A protein surface that mixes acidic and basic side chains with small hydrophobic residues and exposed backbone poses an awkward chemical problem. A binder must cover the nonpolar parts while compensating every charged or polar group that it pulls away from water. Here that surface was a set of strands and loops on an OmpR/PhoB-type domain-containing protein from Pseudomonadota, and the binder was an antibody Fv. Every structure and binding outcome described here was computed, not measured.

Target sequence: MGLNPQQLLAFGRFRLDTSRGLLYRDGAPVTLGSRARVLLVLLVERAGEVLSHRELERAVWPRAVDGSNLRAQVIRLRRALDDGEEGRRYIANVARRGYSFVGEVERVSMG

Starting Fv: VH: QVQLQQSGADLVRPGASVKLSCTASGFSVKNHYIHWVKQRPEQGLEWIGRIYPYSGSIKYAPKFQDKATLTADTSSNTAYLQLSSLTSEDTAVYYCGRGILITSWGQGTTLTVSS VL: DIVMTQSQKLMSTSVGDRVSITCKASQIVNEFLAWYQQKPGQSPKPLIYLASTRHTGVPDRFTGSGSGTDFTLTINNVQSDDLADYFCLQQGEDPRTFGAGTKLELK

Modelled complex:
């Protein structure tokens, strides 16, 4: 059956529009750079999976560019998500393997 | 209120099959990992496997691959554990758990396999 | 499979004491270590996830520490309500595996 274009991914106080890469916190937009948006969408869509460094790098930087830095993008995401505050964890590092989104995600209809 | 309501205690004969249920309220089973755990006094807690109904992904612990079948029915918001070819070793309490990191547990179902 | 060892099977304590329960993984599990409390006839109650993050509603006197392979659950100011079994669970690799448990009882 067709896609649900009004679907949001919800986790904690956040809502993510995956088609546009737009993030909302308590209904207010959160500014993310284009690289962080791609990274967040991929991690949240595959929540619970360990995504390798190489897989994430290829998705975020499909062509090799100087200055690519996956760790820096993860740090920016963690900051934007208040990761680790109030007992809420979202992005876990899996040493020598990659990252995993560990937040509980609901698929929410916008009506 | 996130809750997992499990089916009641069951007494079954060796060689039979049984299907244990875990009904979710306060969330959609489609959107979450549902785990199953076996508990026996002598052997402790054992992870059976997990199902992620959204993607259809299922994973079993190797010792349960030929014993357990995990399914989910999103219309009834219920996950199921089917156990086949029952023996006395299957006598246990079975729990379902919700989430990537198993943050909520059902109340458990006691299964007794006796001849 | 990753073997989780809780070397202390039984610990005796007094109300008000500080107790440390240990859990050791046979392989690195990073921070994917959870702690659960279980009382007779009840399901496991989540206490700690990702080694050190308390679940909602868990009192501050429960703290988790460690990373990699060596993990500790510390209970400060032990109360009679804390008398239970405590299990660790590694979630860094499937199959997920539990420790055998540590029973906490009063002297």
């Amino acid at each position: 059956m067709g896609l649900n274009p009004q679907q949001l991914l919800a986790f904690g106080r956040f809502r993510l529009d995956t088609s546009r890469g737009l993030l909302y916190r308590d209904g207010a937009p959160v500014t993310l750079g284009s690289r962080a948006r791609v990274l967040l969408v991929l991690l949240v869509e595959r929540a619970g999976e360990v995504l390798s460094h190489r897989e994430l790098e290829r998705a975020v930087w499909p062509r090799a560019v100087d200055g690519s830095n996956l760790r820096a993008q993860v740090i920016r995401l963690r900051r934007a998500l208040d990761d680790g505050e109030e007992g809420r964890r979202y992005i876990a590092n899996v040493a020598r393997r990659g990252y995993s989104f560990v937040g509980e995600v609901e698929r929410v209809s916008m009506g | 209120q996130v809750q997992l309501q499990q089916s009641g205690a069951d007494l079954v004969r060796p060689g039979a099959s049984v299907k244990l249920s875990c009904t979710a309220s306060g969330f959609s089973v489609k959107n979450h990992y549902i785990h199953w755990v076996k508990q026996r006094p002598e052997q402790g807690l054992e992870w059976i496997g997990r199902i992620y109904p959204y993607s259809g992904s299922i994973k079993y612990a190797p010792k349960f691959q030929d014993k357990a079948t995990l399914t989910a029915d999103t219309s009834s918001n219920t996950a199921y554990l089917q156990l086949s070819s029952l023996t006395s070793e299957d006598t246990a309490v079975y729990y379902c758990g919700r989430g990537i990191l198993i943050t909520s547990w059902g109340q458990g179902t006691t299964l007794t396999v006796s001849s | 499979d990753i073997v989780m060892t809780q070397s202390q099977k039984l610990m005796s304590t007094s109300v008000g004491d500080r107790v440390s329960i240990t859990c050791k993984a046979s392989q690195i599990v990073n921070e994917f270590l959870a702690w659960y409390q279980q009382k007779p006839g009840q399901s496991p109650k989540p206490l700690i996830y990702l080694a050190s993050t308390r679940h909602t509603g868990v009192p501050d006197r429960f703290t988790g520490s460690g990373s990699g392979t060596d993990f500790t659950l510390t209970i400060n100011n032990v109360q009679s309500d804390d008398l239970a079994d405590y299990f660790c669970l590694q979630q860094g690799e499937d199959p997920r595996t539990f420790g055998a448990g540590t029973k906490l009882e009063l002297k």

Residues were numbered sequentially along each chain, not by an antibody scheme. In the starting model, VH N31, H32, Y52 and Y54 formed hydrogen bonds along the target's charged stretch of E104, E106 and R107. In CDR-H3, VH I100 and L101 rested against target V102. VL F32 covered target A92 and V94, while VL E31, Y49, L50 and T53 gathered around target R89. Each design was made from the baseline, meaning the best sequence up to that point, and compared with it.

The first design changed N to S at position 30 of VL and was predicted to stabilize the complex. In CDR-L1, the asparagine had touched target V94 and hydrogen-bonded to the backbone of A95. Serine kept the bond but gave up the packing, and VH N31 also stopped packing against target E106. A smaller polar side chain apparently sufficed, although these contacts did not explain the gain. VL S30 entered the baseline.

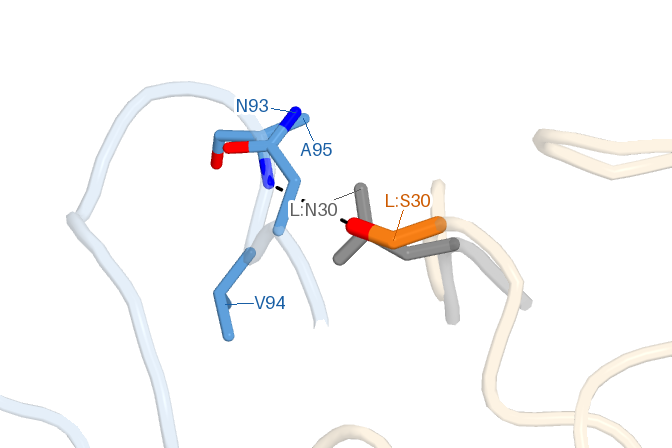
N to S at VL position 30 beside target N93, V94 and A95, with the old side chain in gray, the new one in orange and target residues in blue. In every panel, a dashed line is a polar contact in that particular model; a bond that most other predictions lack is treated as absent in the text.

The second design combined F to N at position 27 and Y to D at position 54 of VH with F to S at position 32 of VL, and was predicted to destabilize the complex greatly. VH F27 had only grazed target E106, but VH Y54 had packed and hydrogen-bonded against R107, and VL F32 had covered A92 and V94. No reliable binding arrangement emerged. Losing aromatic surface was a plausible cause, though no single substitution could be blamed.

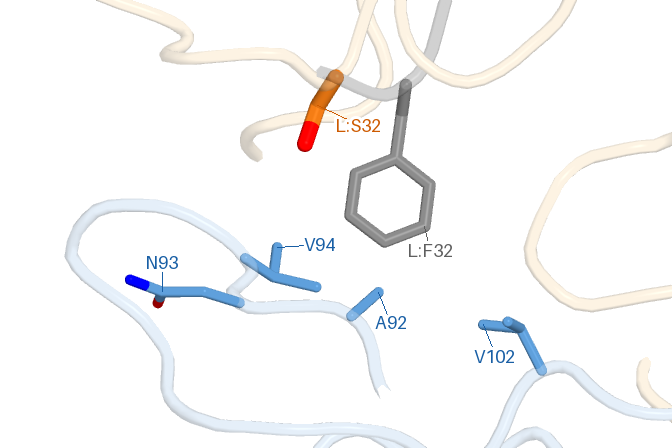
F to S at VL position 32, with target A92, V94 and V102.

Next came N to T at position 31, Y to K at position 54 and I to L at position 100, all in VH, for which the prediction was a large destabilization. The original residues had engaged target E106, R107 and the patch of A47, G48 and V102, respectively. The new contacts were too uncertain to read. Lysine may have been repelled by R107, or leucine's different branching may have fitted the patch poorly.

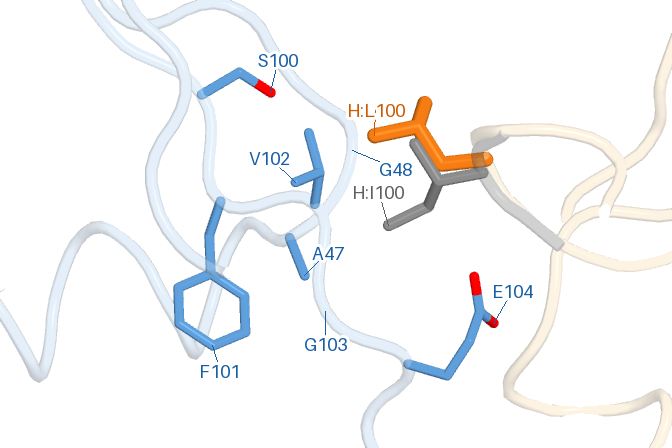
I to L at VH position 100, overlaid on the earlier pose near target A47, G48, V102 and E104.

On its own, N to F at position 31 of VH was predicted to destabilize the complex severely. The phenylalanine lay against target E106 and R107 but could not make the asparagine's hydrogen bond to E106. This suggested that a nonpolar ring was a poor exchange for a polar partner beside these charged residues, even though it added packing.

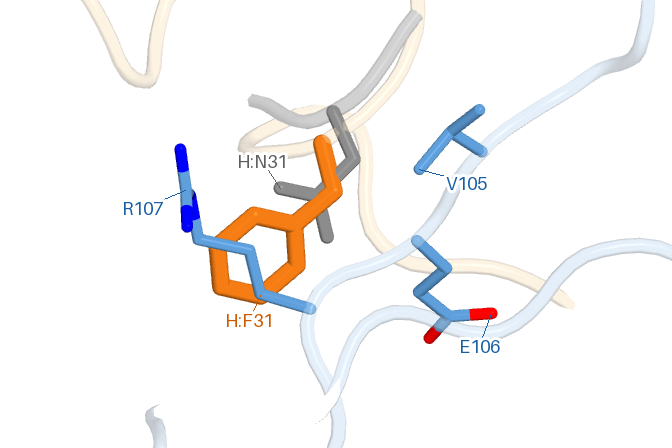
N to F at VH position 31, beside target V105, E106 and R107.

The fifth design made Y to H at position 33 and G to R at position 99 of VH, plus E to V at position 31 of VL. Together they were predicted to destabilize the complex sharply, and the Fv could not be placed with confidence. In the baseline, VH Y33 had touched target G48, VH G99 had brushed E104, and VL E31 had formed a salt bridge with R89. Valine could not supply that charge pair, and arginine may have crowded CDR-H3.

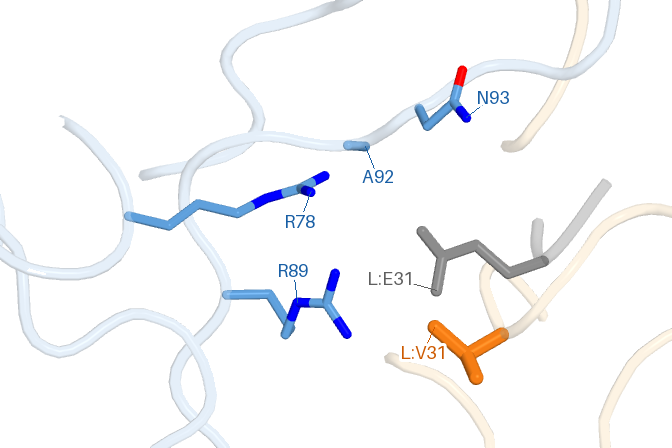
E to V at VL position 31, with target R78, R89, A92 and N93.

Substituting N to G at position 31, Y to R at position 54 and L to I at position 101 of VH was predicted to leave the complex far less stable. Glycine removed the side chain that had bonded to target E106, arginine put a positive charge where tyrosine had met R107, and isoleucine reshaped the residue resting on V102. Without a dependable model of the result, each remained only a possible cause.

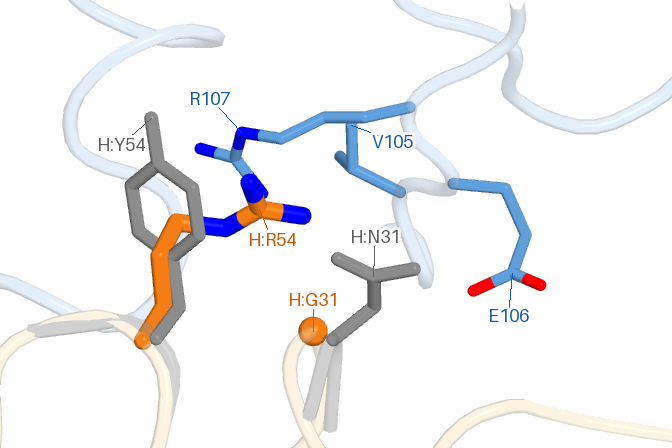
Y to R at VH position 54 and N to G at VH position 31, overlaid on the earlier pose beside target E106 and R107.

Within CDR-H3, G to Y at position 99 and I to Y at position 100 of VH were predicted to destabilize the complex heavily. The glycine had sat at the edge of target E104, while the isoleucine had fitted against A47, G48 and V102 and bonded to E104 through its own backbone. The variant found no convincing placement, perhaps because a loop lying so close to the target had no room for the rings.

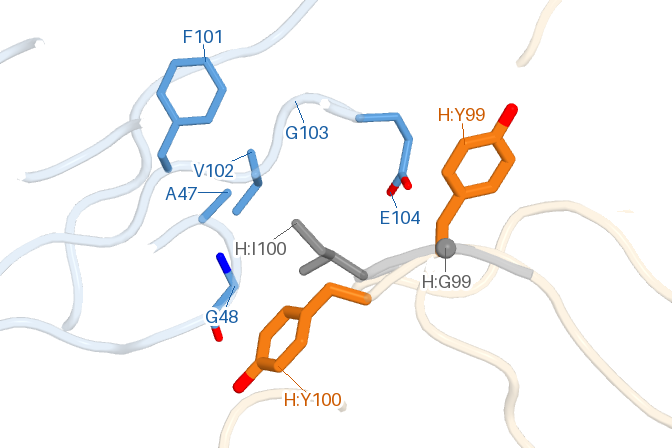
G to Y at VH position 99 and I to Y at VH position 100, superimposed on the earlier pose with target A47, G48, V102 and E104.

The eighth design joined N to Y at position 31 of VH with Y to G at position 49 and L to I at position 50 of VL. A large destabilization was predicted, with the binding geometry unresolved. VL Y49, a framework residue, had bonded to the backbone of target G87 and R89 and, along with VL L50, had packed against R89. Removing its side chain probably stripped support from that loop, while the bond from VH N31 to target E106 was also put at risk.

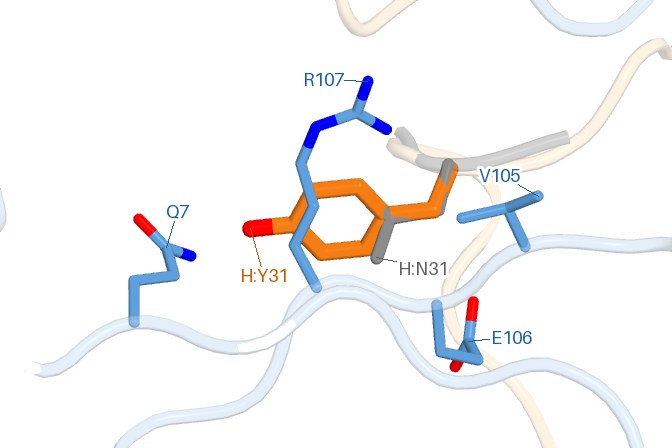
N to Y at VH position 31, overlaid on the earlier pose near target Q7, E106 and R107.

In VL, T to Y at position 53 together with E to D at position 93 was predicted to destabilize the complex. The tyrosine retained threonine's contacts with target G87 and R89 and reached G84, whereas neither acid at position 93 held a lasting contact. Elsewhere, VH Y33 gained a bond to the backbone of target A47 and VL F32 reached V102. However, VL Y49 lost its packing and backbone bond with R89, and VH Y54 lost its bond to R107. The larger ring may have gained its reach at its neighbor's expense.

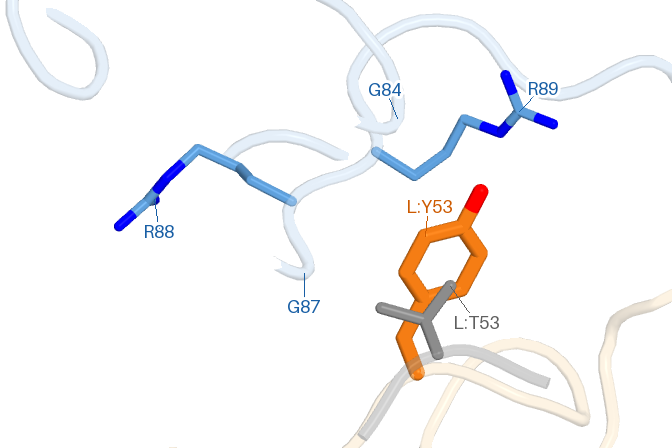
T to Y at VL position 53, beside target G84, G87, R88 and R89.

The tenth design carried N to D at position 31, Y to F at position 33 and L to Y at position 101 of VH, and was predicted to destabilize the complex strongly. The old residues had bonded to target E106, touched G48 and rested on V102, respectively. No trustworthy structure showed what replaced those contacts. Tyrosine might have been too bulky beside V102, but the substitutions could not be judged separately.

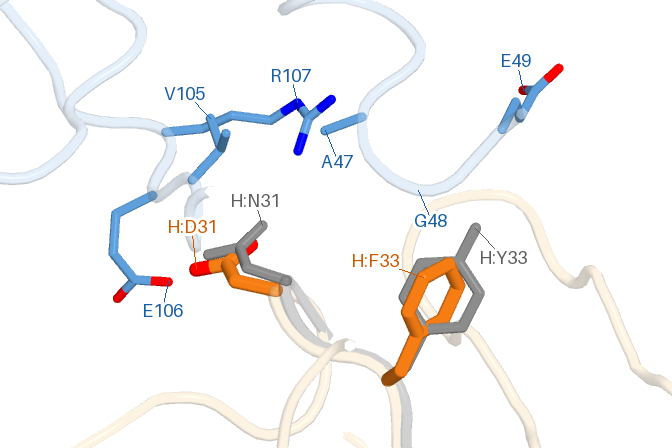
N to D at VH position 31 and Y to F at VH position 33, laid over the earlier pose with target A47, G48, E106 and R107.

Pairing G to L at position 99 of VH with E to Q at position 93 of VL gave a large predicted destabilization. The Fv shifted, and the previously unengaged VL position 93 met target D26. The leucine found no consistent partner, while VH N31 and H32 lost their bonds to target E106 and the VH I100 backbone lost its bond to E104. Every design replacing VH G99 had fared badly, hinting that the loop needed glycine's small size or flexibility, though that change was never made alone.

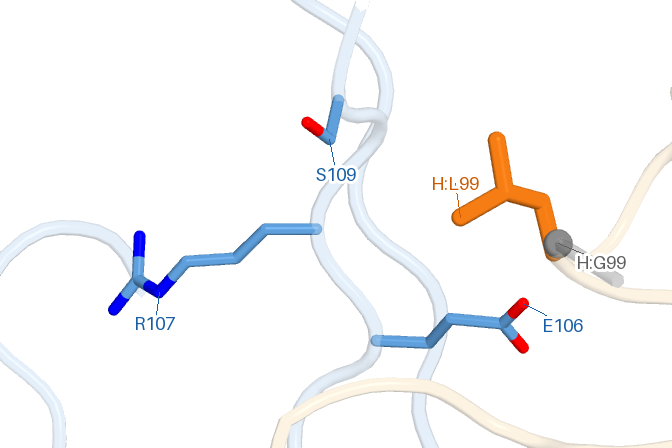
G to L at VH position 99, with the old binder laid onto the new pose near target E106, R107 and S109.

The single substitution E to L at position 31 of VL was predicted to destabilize the complex greatly. Glutamate had paired with target R89, and with leucine there the Fv had no well-defined position. This isolated a site that had earlier been changed to valine alongside other substitutions. Both results fitted the inference that R89 needed a countercharge, which a hydrocarbon side chain could not provide.

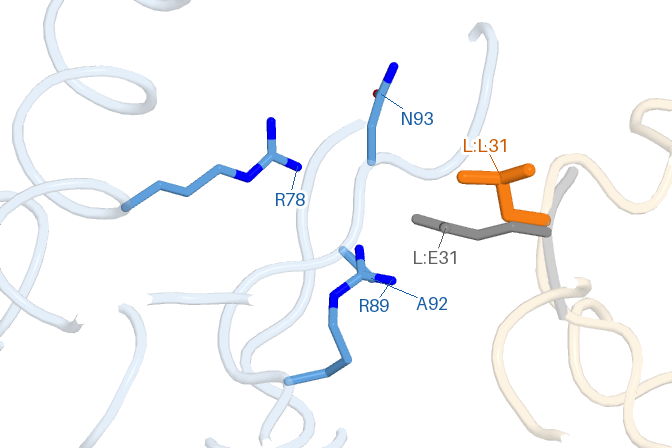
E to L at VL position 31, near target R78, R89, A92 and N93.

Changing L to E at position 50 of VL was predicted to make the complex much less stable. The CDR-L2 leucine had lain against target R89, and the glutamate variant yielded no reliable arrangement. An acid near an arginine can look attractive, but R89 already had VL E31 as a partner. Another carboxylate may have sacrificed nonpolar packing while being costly to remove from water.

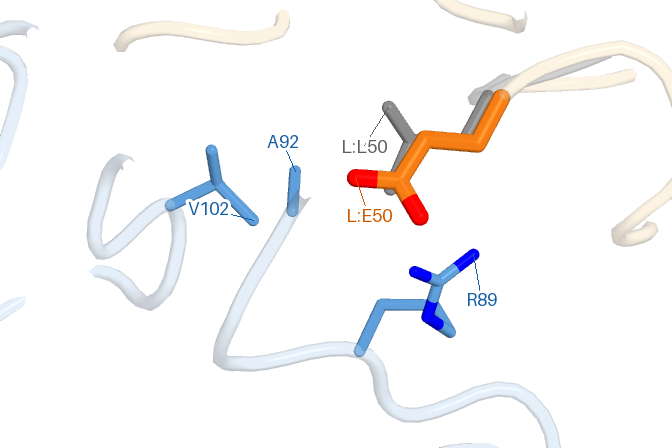
L to E at VL position 50, overlaid on the earlier pose with target R89, A92 and V102.

The fourteenth design made S to T at position 28 and N to D at position 31 of VH, and was predicted to stabilize the complex. Threonine, like serine, only skimmed target E106. Aspartate gave up asparagine's hydrogen bond to E106 and lay against it despite their like charges, but gained a salt bridge to target R107 and a bond to its backbone. Those gains probably outweighed the repulsion, although neither substitution was isolated. The same aspartate had appeared in the tenth design, so its companions evidently mattered. Both substitutions joined the baseline.

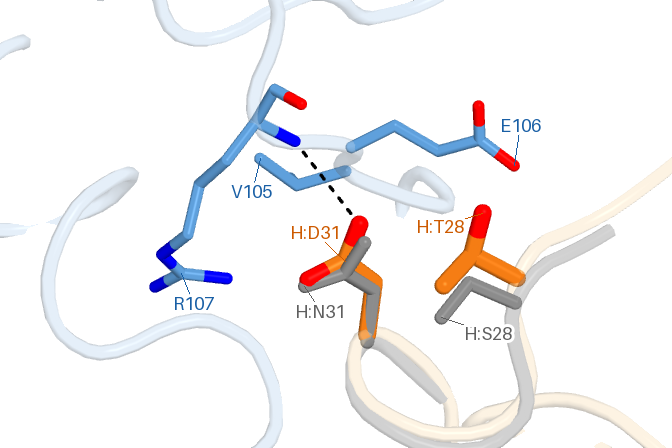
N to D at VH position 31 and S to T at VH position 28, beside target V105, E106 and R107.

With T to D at position 103 of VH, the predicted stability of the complex was essentially unchanged. The CDR-H3 threonine had made no persistent contact, and aspartate brought a negative charge near target E104. That proximity seemed tolerable without offering any evident benefit, and the baseline kept its threonine.

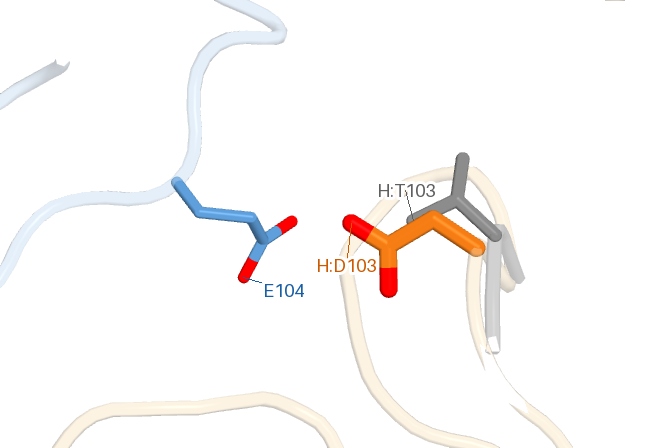
T to D at VH position 103, near target E104.

The next design combined D to Y at position 31 and H to N at position 32 of VH with S to D at position 30 of VL, and was predicted to destabilize the complex. VH Y31 merely leaned on target R107, without aspartate's salt bridge or backbone bond. VH N32 still bonded to E106 but lost histidine's bond to E104 and its packing on both glutamates. VL D30 touched target V94 and A95 without serine's backbone bond. New bonds from VH T28 to E106 apparently did not make up for these losses.

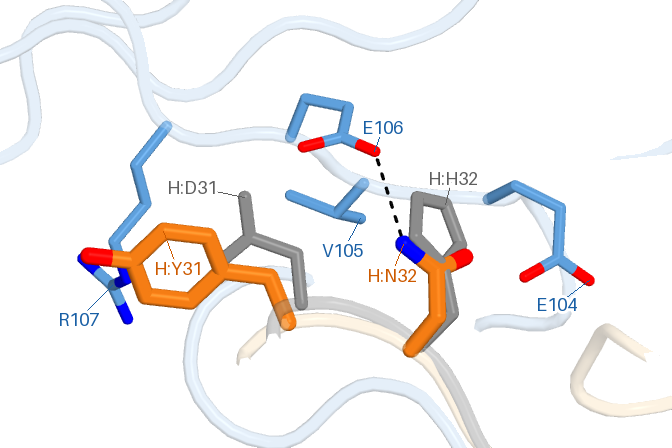
D to Y at VH position 31 and H to N at VH position 32, with target E104, E106 and R107.

Together, Y to W at position 54 and I to R at position 100 of VH were predicted to destabilize the complex severely. Tryptophan stayed against target R107 but lacked tyrosine's hydrogen bond. Arginine kept the main-chain bond to target E104 and the contact with G48, even bonding to the G48 backbone, yet no longer covered A47 or V102. VH Y33 also left G48. Trading a compact hydrophobic side chain for a long charged one was a plausible cost, though inseparable from the tryptophan's effect.

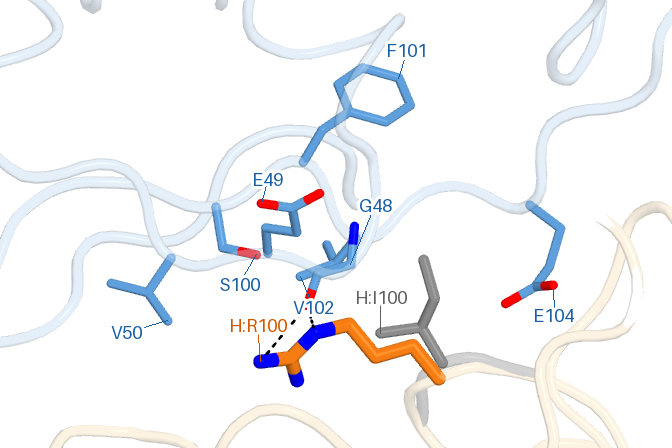
I to R at VH position 100, among target G48, E49, V102 and E104.

The eighteenth design brought together K to R at position 30 and T to D at position 103 of VH with G to L at position 92 of VL. It was predicted to stabilize the complex and became the baseline. VH R30 bonded to the backbone of target R107, where lysine had held no regular contact. In CDR-L3, glycine had scarcely reached target R97, whereas leucine packed against V94. VL F32 also gained contact with V102 and VL E93 formed a salt bridge with R97, although VH Y54 lost its bond to R107. VH D103 again sat near E104. Since it had been neutral alone, the gain probably involved one or both of the other substitutions.

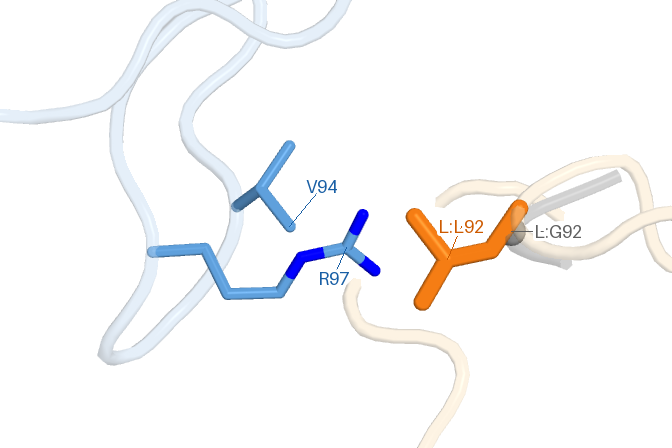
G to L at VL position 92, beside target V94 and R97.

That design was the best overall and was predicted to form a far more stable complex than the starting Fv. It carried T28, R30, D31 and D103 in VH, and S30 and L92 in VL.

Final Fv: VH: QVQLQQSGADLVRPGASVKLSCTASGFTVRDHYIHWVKQRPEQGLEWIGRIYPYSGSIKYAPKFQDKATLTADTSSNTAYLQLSSLTSEDTAVYYCGRGILIDSWGQGTTLTVSS VL: DIVMTQSQKLMSTSVGDRVSITCKASQIVSEFLAWYQQKPGQSPKPLIYLASTRHTGVPDRFTGSGSGTDFTLTINNVQSDDLADYFCLQQLEDPRTFGAGTKLELK

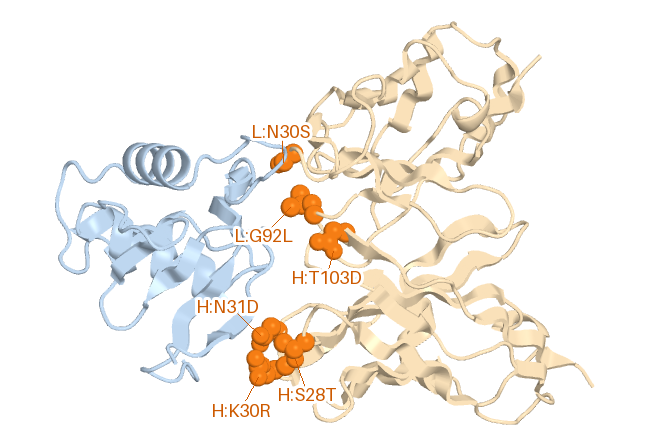
The whole final complex, with the target in pale blue, the binder in pale orange and side chains that differ from the start as orange spheres.

Taken together, the predictions favored a binder that matched each part of this surface with its own chemistry. Along target E104, E106 and R107, they favored polar partners: an acid at VH 31, histidine at VH 32 and arginine reaching the backbone from VH 30, with tyrosines retained at VH 52 and 54. Over target A47, G48, A92, V94 and V102, they favored hydrophobic cover from VH I100 and L101 and from VL F32 and L92, with a small hydrogen-bonding residue at VL 30 for the A95 backbone. Target R89 was best served by an acid at VL 31 and packing from VL Y49, L50 and T53, while VL E93 paired with target R97.

The clearest things to avoid, each shown by a single substitution, were phenylalanine at VH 31, a hydrophobic replacement for VL E31 and an acid at VL 50. Less directly, the combined substitutions argued against enlarging VH G99, replacing VH I100 or putting a charge at VH 54. Extra contact was not predicted to help when it came at the price of a well-placed charge pair or existing hydrophobic cover.